# Mutating a minibinder against a Sutterellaceae protein

The target is a formylmethanofuran dehydrogenase subunit E domain-containing protein from Sutterellaceae.

Target sequence: MAEKLPLPALAETVTVLDHGVPLALTLEACRLYHGEDSIGGLALGFRLLAWALPRLSAAPLERGEIAFATAFPGPGLTDAVEMVTRARSRGMLTVLNCAPAGAPEGVYGRMYFEVSARGQVLRVMLAQGAVSEAFVRTGRLVKAGSLELAVHVRWERLKRELAQAVIAADPEKLFVPVPETCAIERFP

Starting binder sequence: DPDYEYAARIQERLRARAGTPEGRRDARRLLREVERAFGRADRRRRSILRFIRRWLERFLRENA

Predicted starting complex, target first:
């Protein structure tokens, strides 16, 4: 029986309301939805929401009042956002063509995010080095259709390593708030 | 990596038969198997199958 590769244990939850009913969502729930293909991005998206939502509201938010925008629409990250908020299926997930100059370059774009609710927007980017240069380089080769088996094998290892690193990280070291005064630059 | 061991076996077998009619028939059979598997595959398995399909298509072009 084919099973998803186990992720390290993570006790962290994200609580949202679904029409007043509290849901305590876990990374494992997201993994059951997503599968294993983009485990690193999935862990990033989950942990980003765990970090961001309490900063928008001390009390849990309704799923339906959360919007998400990003310059990094990776399949793992956007599945985590969908699992927690349903923003993609509600038409409230936006792909941005802009980011602050410091936002690191990732496989699917610049690693910059906006999480919003109740008229407030939290602007966040990943810290430099949160995703390795090797991961980004290898992932781009895979996306470009590399015919080298070694590239694909290395990519599978790097994806697992990223998920492990993200789960183990201090979220205050992963996520960098972007001040309102920071310029946001449109992509060419 | 167990997920790519199948791919490695395919590459080894076909490289040993490059330039032969047996290699071409084997590659065509394997390509059909990959295409049938797409409909049942989850997202990760489809990614692996896309790699194998692209490699087989190149093999067939180069060993015409």
């Amino acid at each position: 029986m084919a099973e998803k590769l186990p992720l390290p244990a993570l006790a962290e939850t994200v609580t949202v309301l679904d029409h007043g009913v509290p849901l305590a969502l876990t990374l494992e729930a997201c993994r059951l939805y997503h599968g294993e293909d983009s485990i690193g991005g999935l862990a990033l998206g989950f942990r980003l929401l765990a970090w961001a939502l309490p900063r928008l509201s001390a009390a849990p938010l309704e799923r339906g009042e959360i919007a998400f925008a990003t310059a990094f629409p990776g399949p793992g990250l956007t599945d985590a956002v969908e699992m927690v908020t349903r923003a993609r299926s509600r038409g409230m997930l936006t792909v941005l063509n802009c980011a602050p100059a410091g936002a690191p370059e990732g496989v699917y774009g610049r690693m910059y995010f906006e999480v919003s609710a109740r008229g407030q927007v939290l602007r966040v980017m990943l810290a430099q080095g949160a995703v390795s240069e090797a991961f980004v380089r290898t992932g781009r080769l895979v996306k470009a259709g590399s015919l080298e088996l070694a590239v694909h094998v290395r990519w599978e290892r790097l994806k697992r390593e990223l998920a492990q690193a993200v789960i183990a990280a201090d979220p205050e070291k992963l996520f960098v708030p972007v001040p309102e005064t920071c310029a946001i630059e449109r992509f060419p | 990596d167990p997920d790519y061991e199948y791919a490695a076996r395919i590459q080894e077998r076909l490289r040993a038969r490059a330039g032969t009619p047996e290699g071409r028939r084997d590659a065509r059979r394997l390509l059909r198997e990959v295409e049938r598997a797409f409909g049942r595959a989850d997202r990760r398995r489809r990614s692996i199958l896309r790699f194998i399909r692209r490699w087989l298509e190149r093999f067939l072009r180069e060993n015409a």

All structures here are computed, and so is every verdict on whether binding rises, falls or holds; nothing is measured.

## The binder's N-terminal region and helical faces

Is a candidate with the binder mutation Y4F predicted to bind more tightly than the parent sequence, the best design so far?

Result: No; predicted binding is weaker. Y4, in binder helix 1, rests against target L149, H152, V153 and E156. Phenylalanine keeps the ring but lacks the hydroxyl, and the candidate cannot be placed reliably on the target. This partly polar patch may prefer a larger ring system or one bearing a polar group.

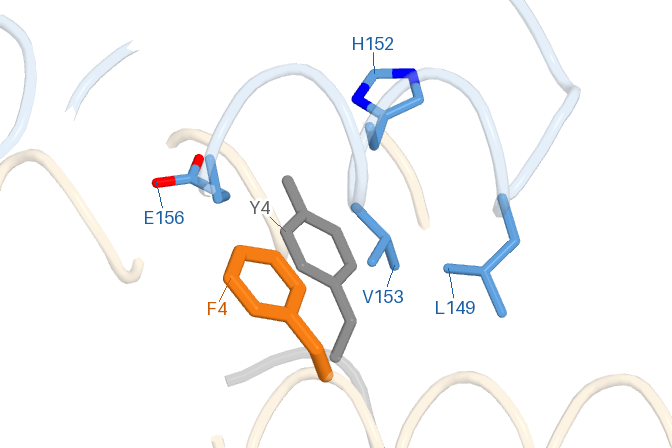
Y4F beside target L149, H152, V153 and E156, with the old side chain gray, the new one orange and target residues blue. These views use one predicted model apiece and draw its polar contacts as dashes; the discussion ignores those that don't recur across predictions.

Is predicted binding lower or higher after A7D?

Result: Lower. A7, in helix 1, just grazes target L149, and with aspartate the binding mode becomes uncertain. A charged group is probably a poor neighbor for that leucine.

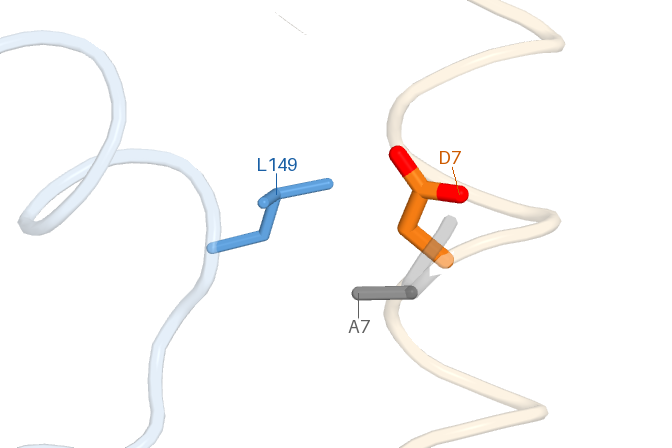
A7D near target L149.

Is predicted binding diminished in the candidate combining Q11A and R54Y?

Result: Yes, diminished. Q11 in helix 1 lightly brushes target L147 and L149, while R54 in helix 3 lies against target G145. The candidate trims one polar side chain, makes the other aromatic and has no dependable placement. Neither mutation can be blamed individually.

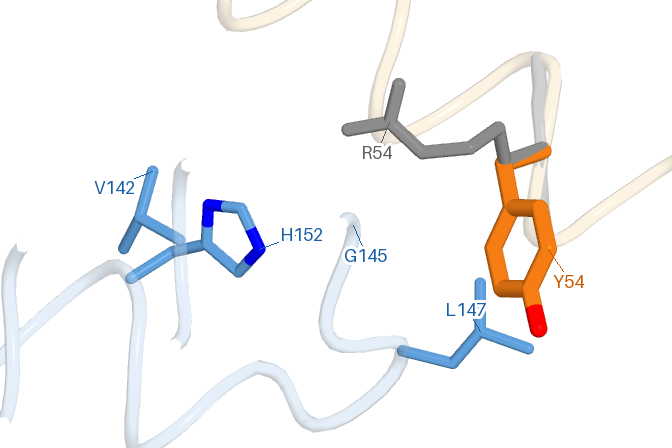
R54Y with target V142, G145, L147 and H152.

Does the D1L candidate bind more tightly than the parent sequence in the prediction?

Result: Yes, it is predicted to bind more tightly. Position 1, at the binder's N-terminal tip, makes no lasting contact with the target as either aspartate or leucine. The mutation removes a negative charge, but the contacts do not explain the gain. D1L is carried forward.

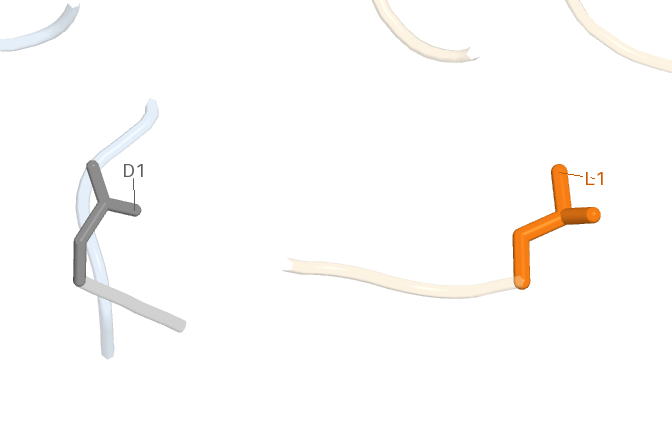
D1L, with no target residue close enough to be drawn.

Is computed binding lower or higher after R15K and I52L together?

Result: Much lower. Neither R15 in helix 1 nor I52 in helix 3 touches the target consistently in the parent sequence, yet the candidate loses any well-defined placement. Both mutations are chemically conservative. They might disturb the binder's own structure, but the contacts offer no explanation.

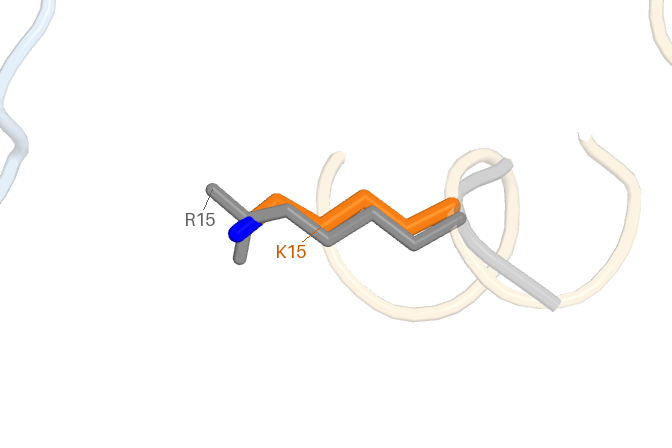
R15K, with no target residue close enough to be drawn.

## Helix 3 and positions around the interface

Is predicted binding diminished in the R58S candidate?

Result: No, it is essentially undiminished. R58, in helix 3, leans on target L147, which the shorter serine only skims. That contact appears to contribute little. With no gain, the parent sequence keeps R58.

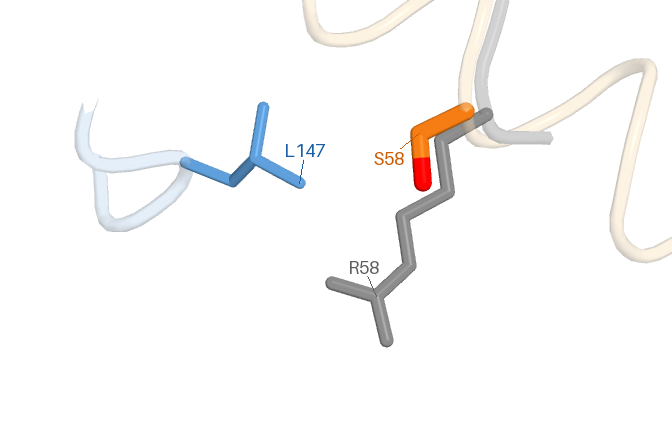
R58S near target L147.

Is the candidate with Y4F and P21R expected to bind more tightly than the parent sequence?

Result: No; predicted binding is weaker. P21, in helix 2, has no regular contact with the target, whereas Y4 covers the patch of target L149, H152, V153 and E156. The candidate's position on the target is uncertain. Y4F alone was already unfavorable and could account for this; adding P21R does not rescue it.

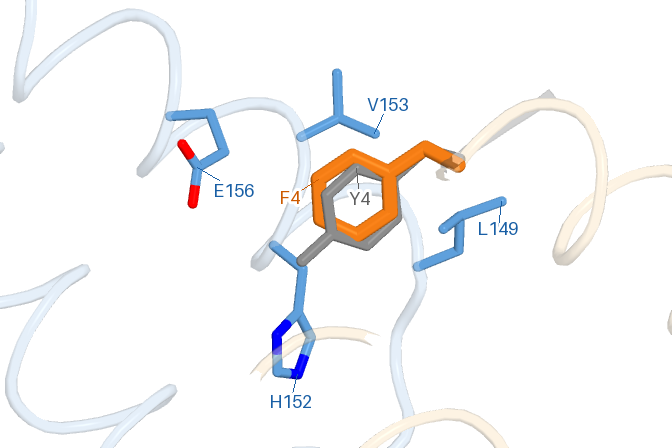
Y4F with target L149, H152, V153 and E156.

Is modelled binding lower or higher after R43Y?

Result: Lower. R43, in helix 3, forms a hydrogen bond to target H34, lies against target D37 and makes a salt bridge with target D79. Tyrosine has no positive charge to offer this acidic region, which may be why no reliable arrangement emerges.

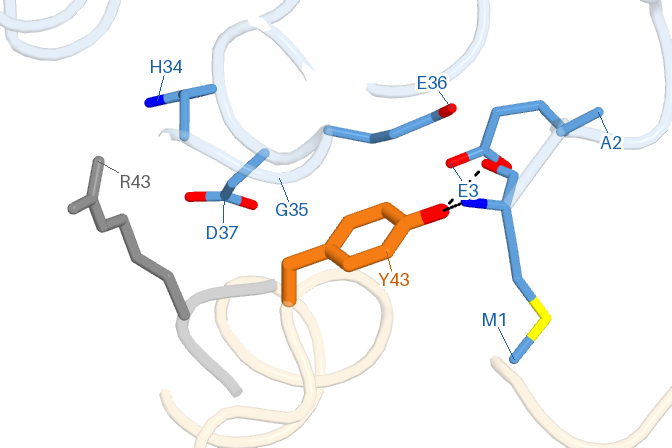
R43Y near the target's N-terminal residues and its H34, G35, E36 and D37.

Is predicted binding diminished in the R44Q candidate?

Result: No, it is about the same. R44, in helix 3, touches target E36 and D37 and forms a salt bridge with target E156. Glutamine keeps only the D37 contact, so the bridge seems dispensable. In the starting design R44 also sits near target K159, and that like-charge repulsion may offset its benefit. R44 stays.

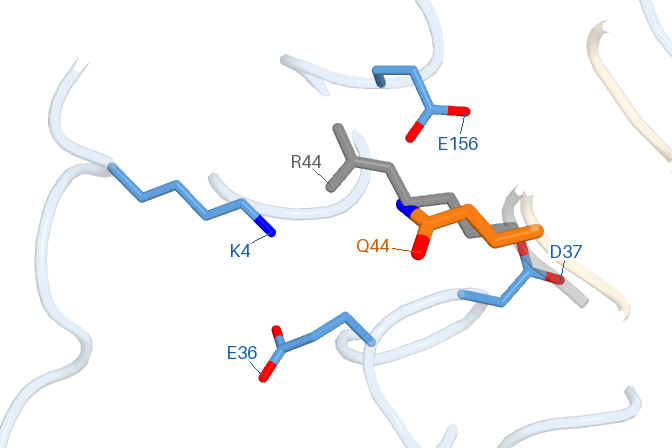
R44Q with target K4, E36, D37 and E156.

Is the A7L candidate predicted to bind more tightly than the parent sequence?

Result: No; predicted binding is far weaker. The small A7 of helix 1 only just reaches target L149. Leucine might seem a natural hydrophobic partner, but the candidate has no trustworthy placement. Taken with A7D, this suggests that position 7 lacks room for a larger side chain, whether charged or nonpolar.

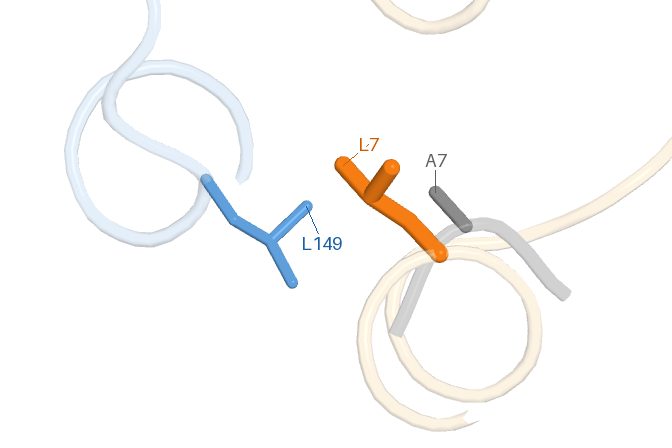
A7L near target L149.

Is predicted binding lower or higher after R45F?

Result: Lower. R45, in helix 3, makes no persistent contact with the target, and with phenylalanine the docking is unresolved. Trading a charge for an aromatic ring could affect the binder itself, but no lost contact accounts for the drop.

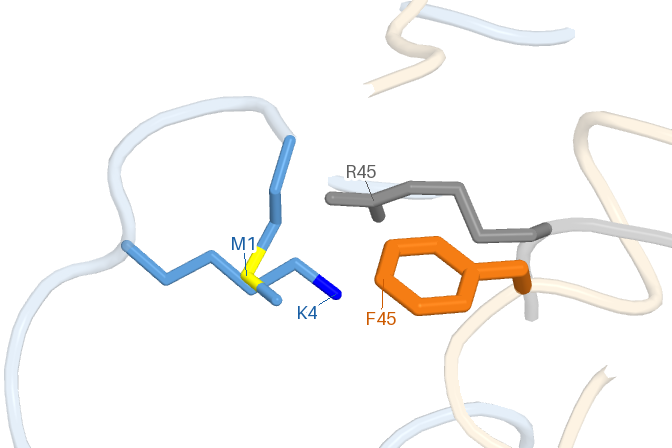
R45F near target M1 and K4.

Is computed binding diminished when R54Y is combined with R58V?

Result: Yes, greatly diminished. These helix 3 arginines lie against target G145 and L147, respectively, and without them the binding mode is unclear. Two positive charges go at once, and valine is a poor helix former. R54Y appears in two unfavorable candidates, which makes it suspect, but it is never tested alone.

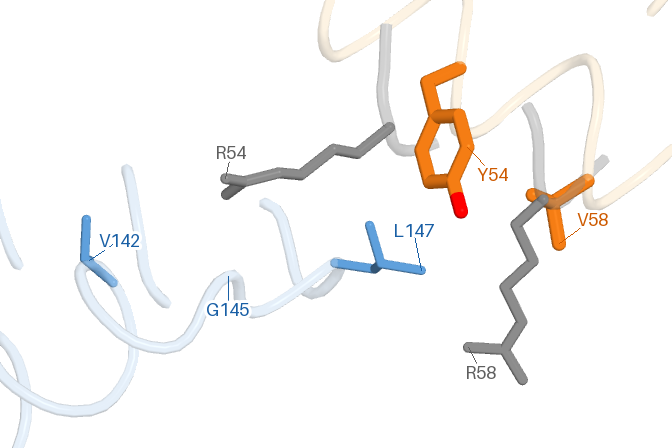
R54Y and R58V with target V142, G145 and L147.

## The surface facing target D37 and L147 to E156

Is the candidate with S47K and F51V predicted to bind more tightly than the parent sequence?

Result: Yes, it is predicted to bind far more tightly. Both positions are in helix 3. S47 hardly reaches target D37, whereas the longer, positive K47 forms a salt bridge with it. F51 contacts target L147, E148, L149 and H152; the smaller V51 keeps all of these but E148.

The rest of the interface adjusts too. In helix 1, binder E5 now rests against target V153, and binder A7 and A8 against target L149. Binder R43 gives up its bonds to target H34 and D79, and binder R44 loses its contact with target D37. Valine may let helix 1 settle closer while lysine secures the acidic loop, though their separate contributions are unknown. Both mutations are carried forward.

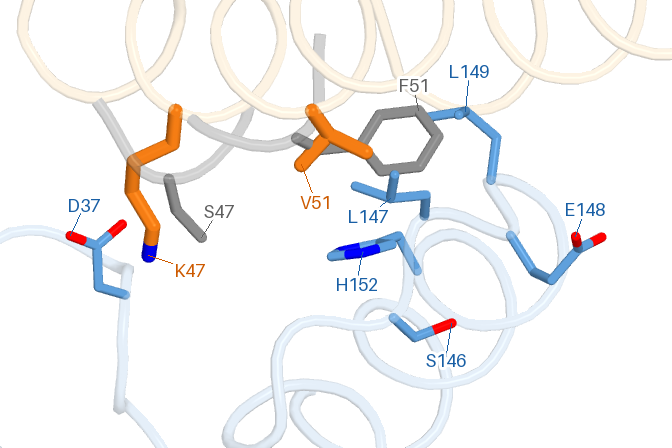
S47K and F51V with target D37, S146, L147, E148, L149 and H152.

Is predicted binding lower or higher after Q11N?

Result: Much lower. In the current parent sequence, Q11 of helix 1 hydrogen-bonds to the backbone of target L147 and L149 and also lies against L149. Asparagine has the same amide on a chain one carbon shorter, and the candidate cannot be positioned with confidence. The amide probably no longer reaches its partners.

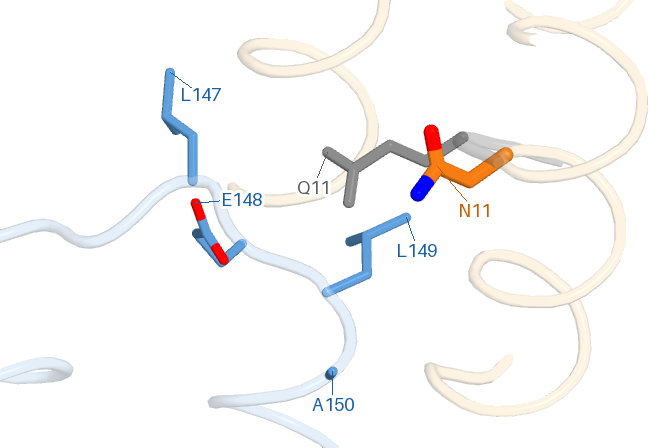
Q11N with target L147, E148, L149 and A150.

Is modelled binding diminished in the Q11K candidate?

Result: Yes, sharply diminished. Again the binder has no dependable placement. Lysine is long enough to reach the backbone of target L147 and L149, but it can only donate hydrogen bonds, whereas glutamine can both donate and accept. Together, the two candidates suggest that this site needs both the length and the amide.

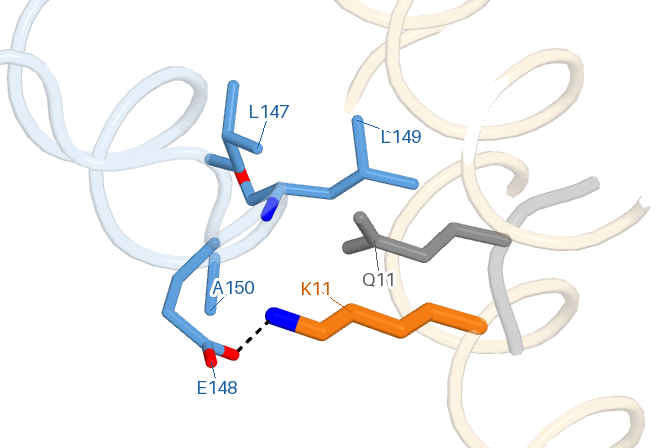
Q11K with target L147, E148, L149 and A150.

Is the A7E candidate expected to bind more tightly than the parent sequence?

Result: No; predicted binding is far weaker. Glutamate still touches target L149, as alanine does, but the binder shifts. Binder Y4 loses target H152 and E156, and binder E5 loses target V153. A new salt bridge from binder K47 to target E156 does not compensate. The larger side chain seems to displace helix 1, in keeping with the other mutations at position 7.

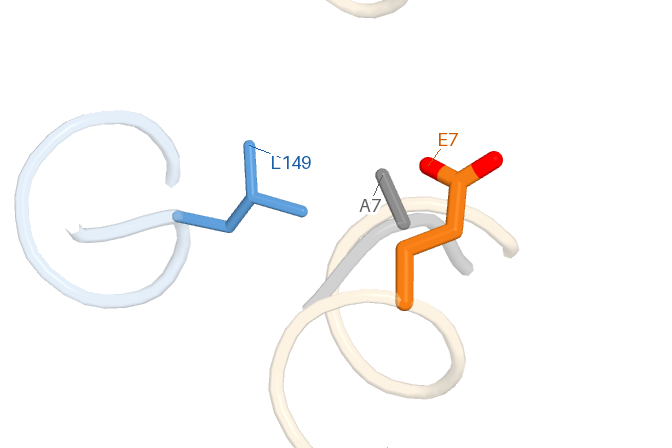
A7E beside target L149.

Is predicted binding lower or higher after Y4W?

Result: Higher. Tryptophan contacts the same target residues as tyrosine: L149, H152, V153 and E156. Its broader ring system may cover them more fully, and its NH retains a polar group that phenylalanine lacks. Either feature would fit the ranking of the three aromatics at this helix 1 position. Y4W is carried forward.

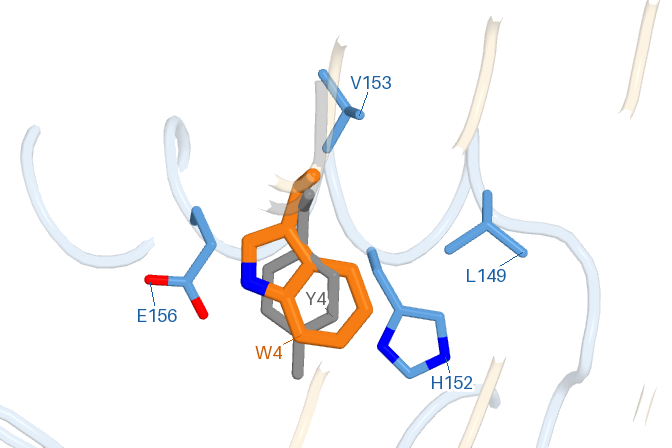
Y4W with target L149, H152, V153 and E156.

Is predicted binding diminished in the R58Q candidate?

Result: No, it is essentially unchanged. R58 in helix 3 now only brushes target L147 and E148, and glutamine brushes L147 alone. As with serine, the position looks peripheral and tolerant of a neutral polar side chain. The mutation is not retained.

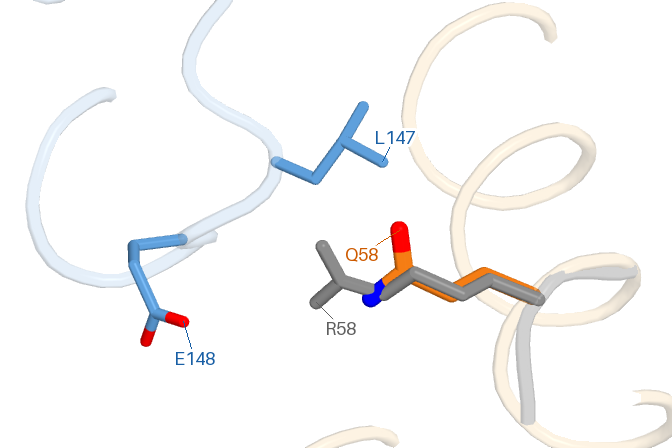
R58Q near target L147 and E148.

## The complete interface

The best design overall carries D1L, Y4W, S47K and F51V. It is predicted to bind far better than the starting binder, and its interface is modelled with confidence.

Final binder sequence: LPDWEYAARIQERLRARAGTPEGRRDARRLLREVERAFGRADRRRRKILRVIRRWLERFLRENA

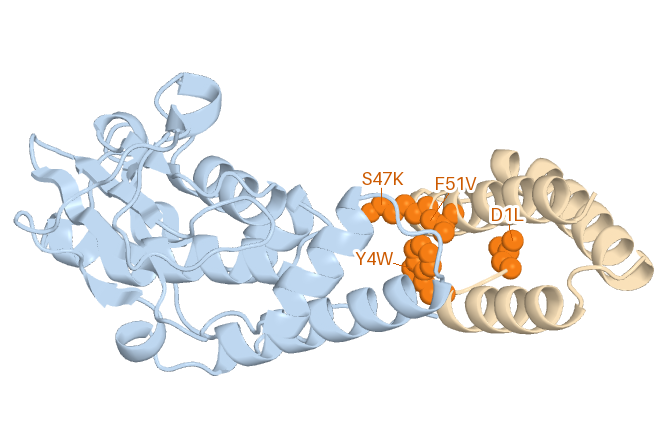
The final complex, with the target pale blue, the binder pale orange and the side chains that differ from the start as orange spheres.

The predictions favor a binder that closes around target L147 and L149 and the neighboring helix face of H152, V153 and E156. On binder helix 1, they favor a large aromatic at position 4, tryptophan being the best tried, a small alanine at 7 and glutamine at 11 to hydrogen-bond with the target backbone. Binder E5 and A8 add contacts with target V153 and L149, and binder R15 forms a salt bridge with target E148.

On helix 3, the favored combination is a compact hydrophobic valine at 51 and a positive lysine at 47, which joins binder R43 in pairing with target D37. Binder R54 and W55 rest against target L147. Position 44 tolerates glutamine and position 58 serine or glutamine, in the backgrounds tested. Leucine is preferred to aspartate at position 1, for reasons the contacts leave open.

The predictions argue against enlarging position 7, replacing Q11 with asparagine or lysine, putting phenylalanine at 4, and exchanging R43 or R45 for the aromatics tried. They also disfavor the pairing of R15K with I52L and both combinations containing R54Y, although the responsible mutations remain unresolved.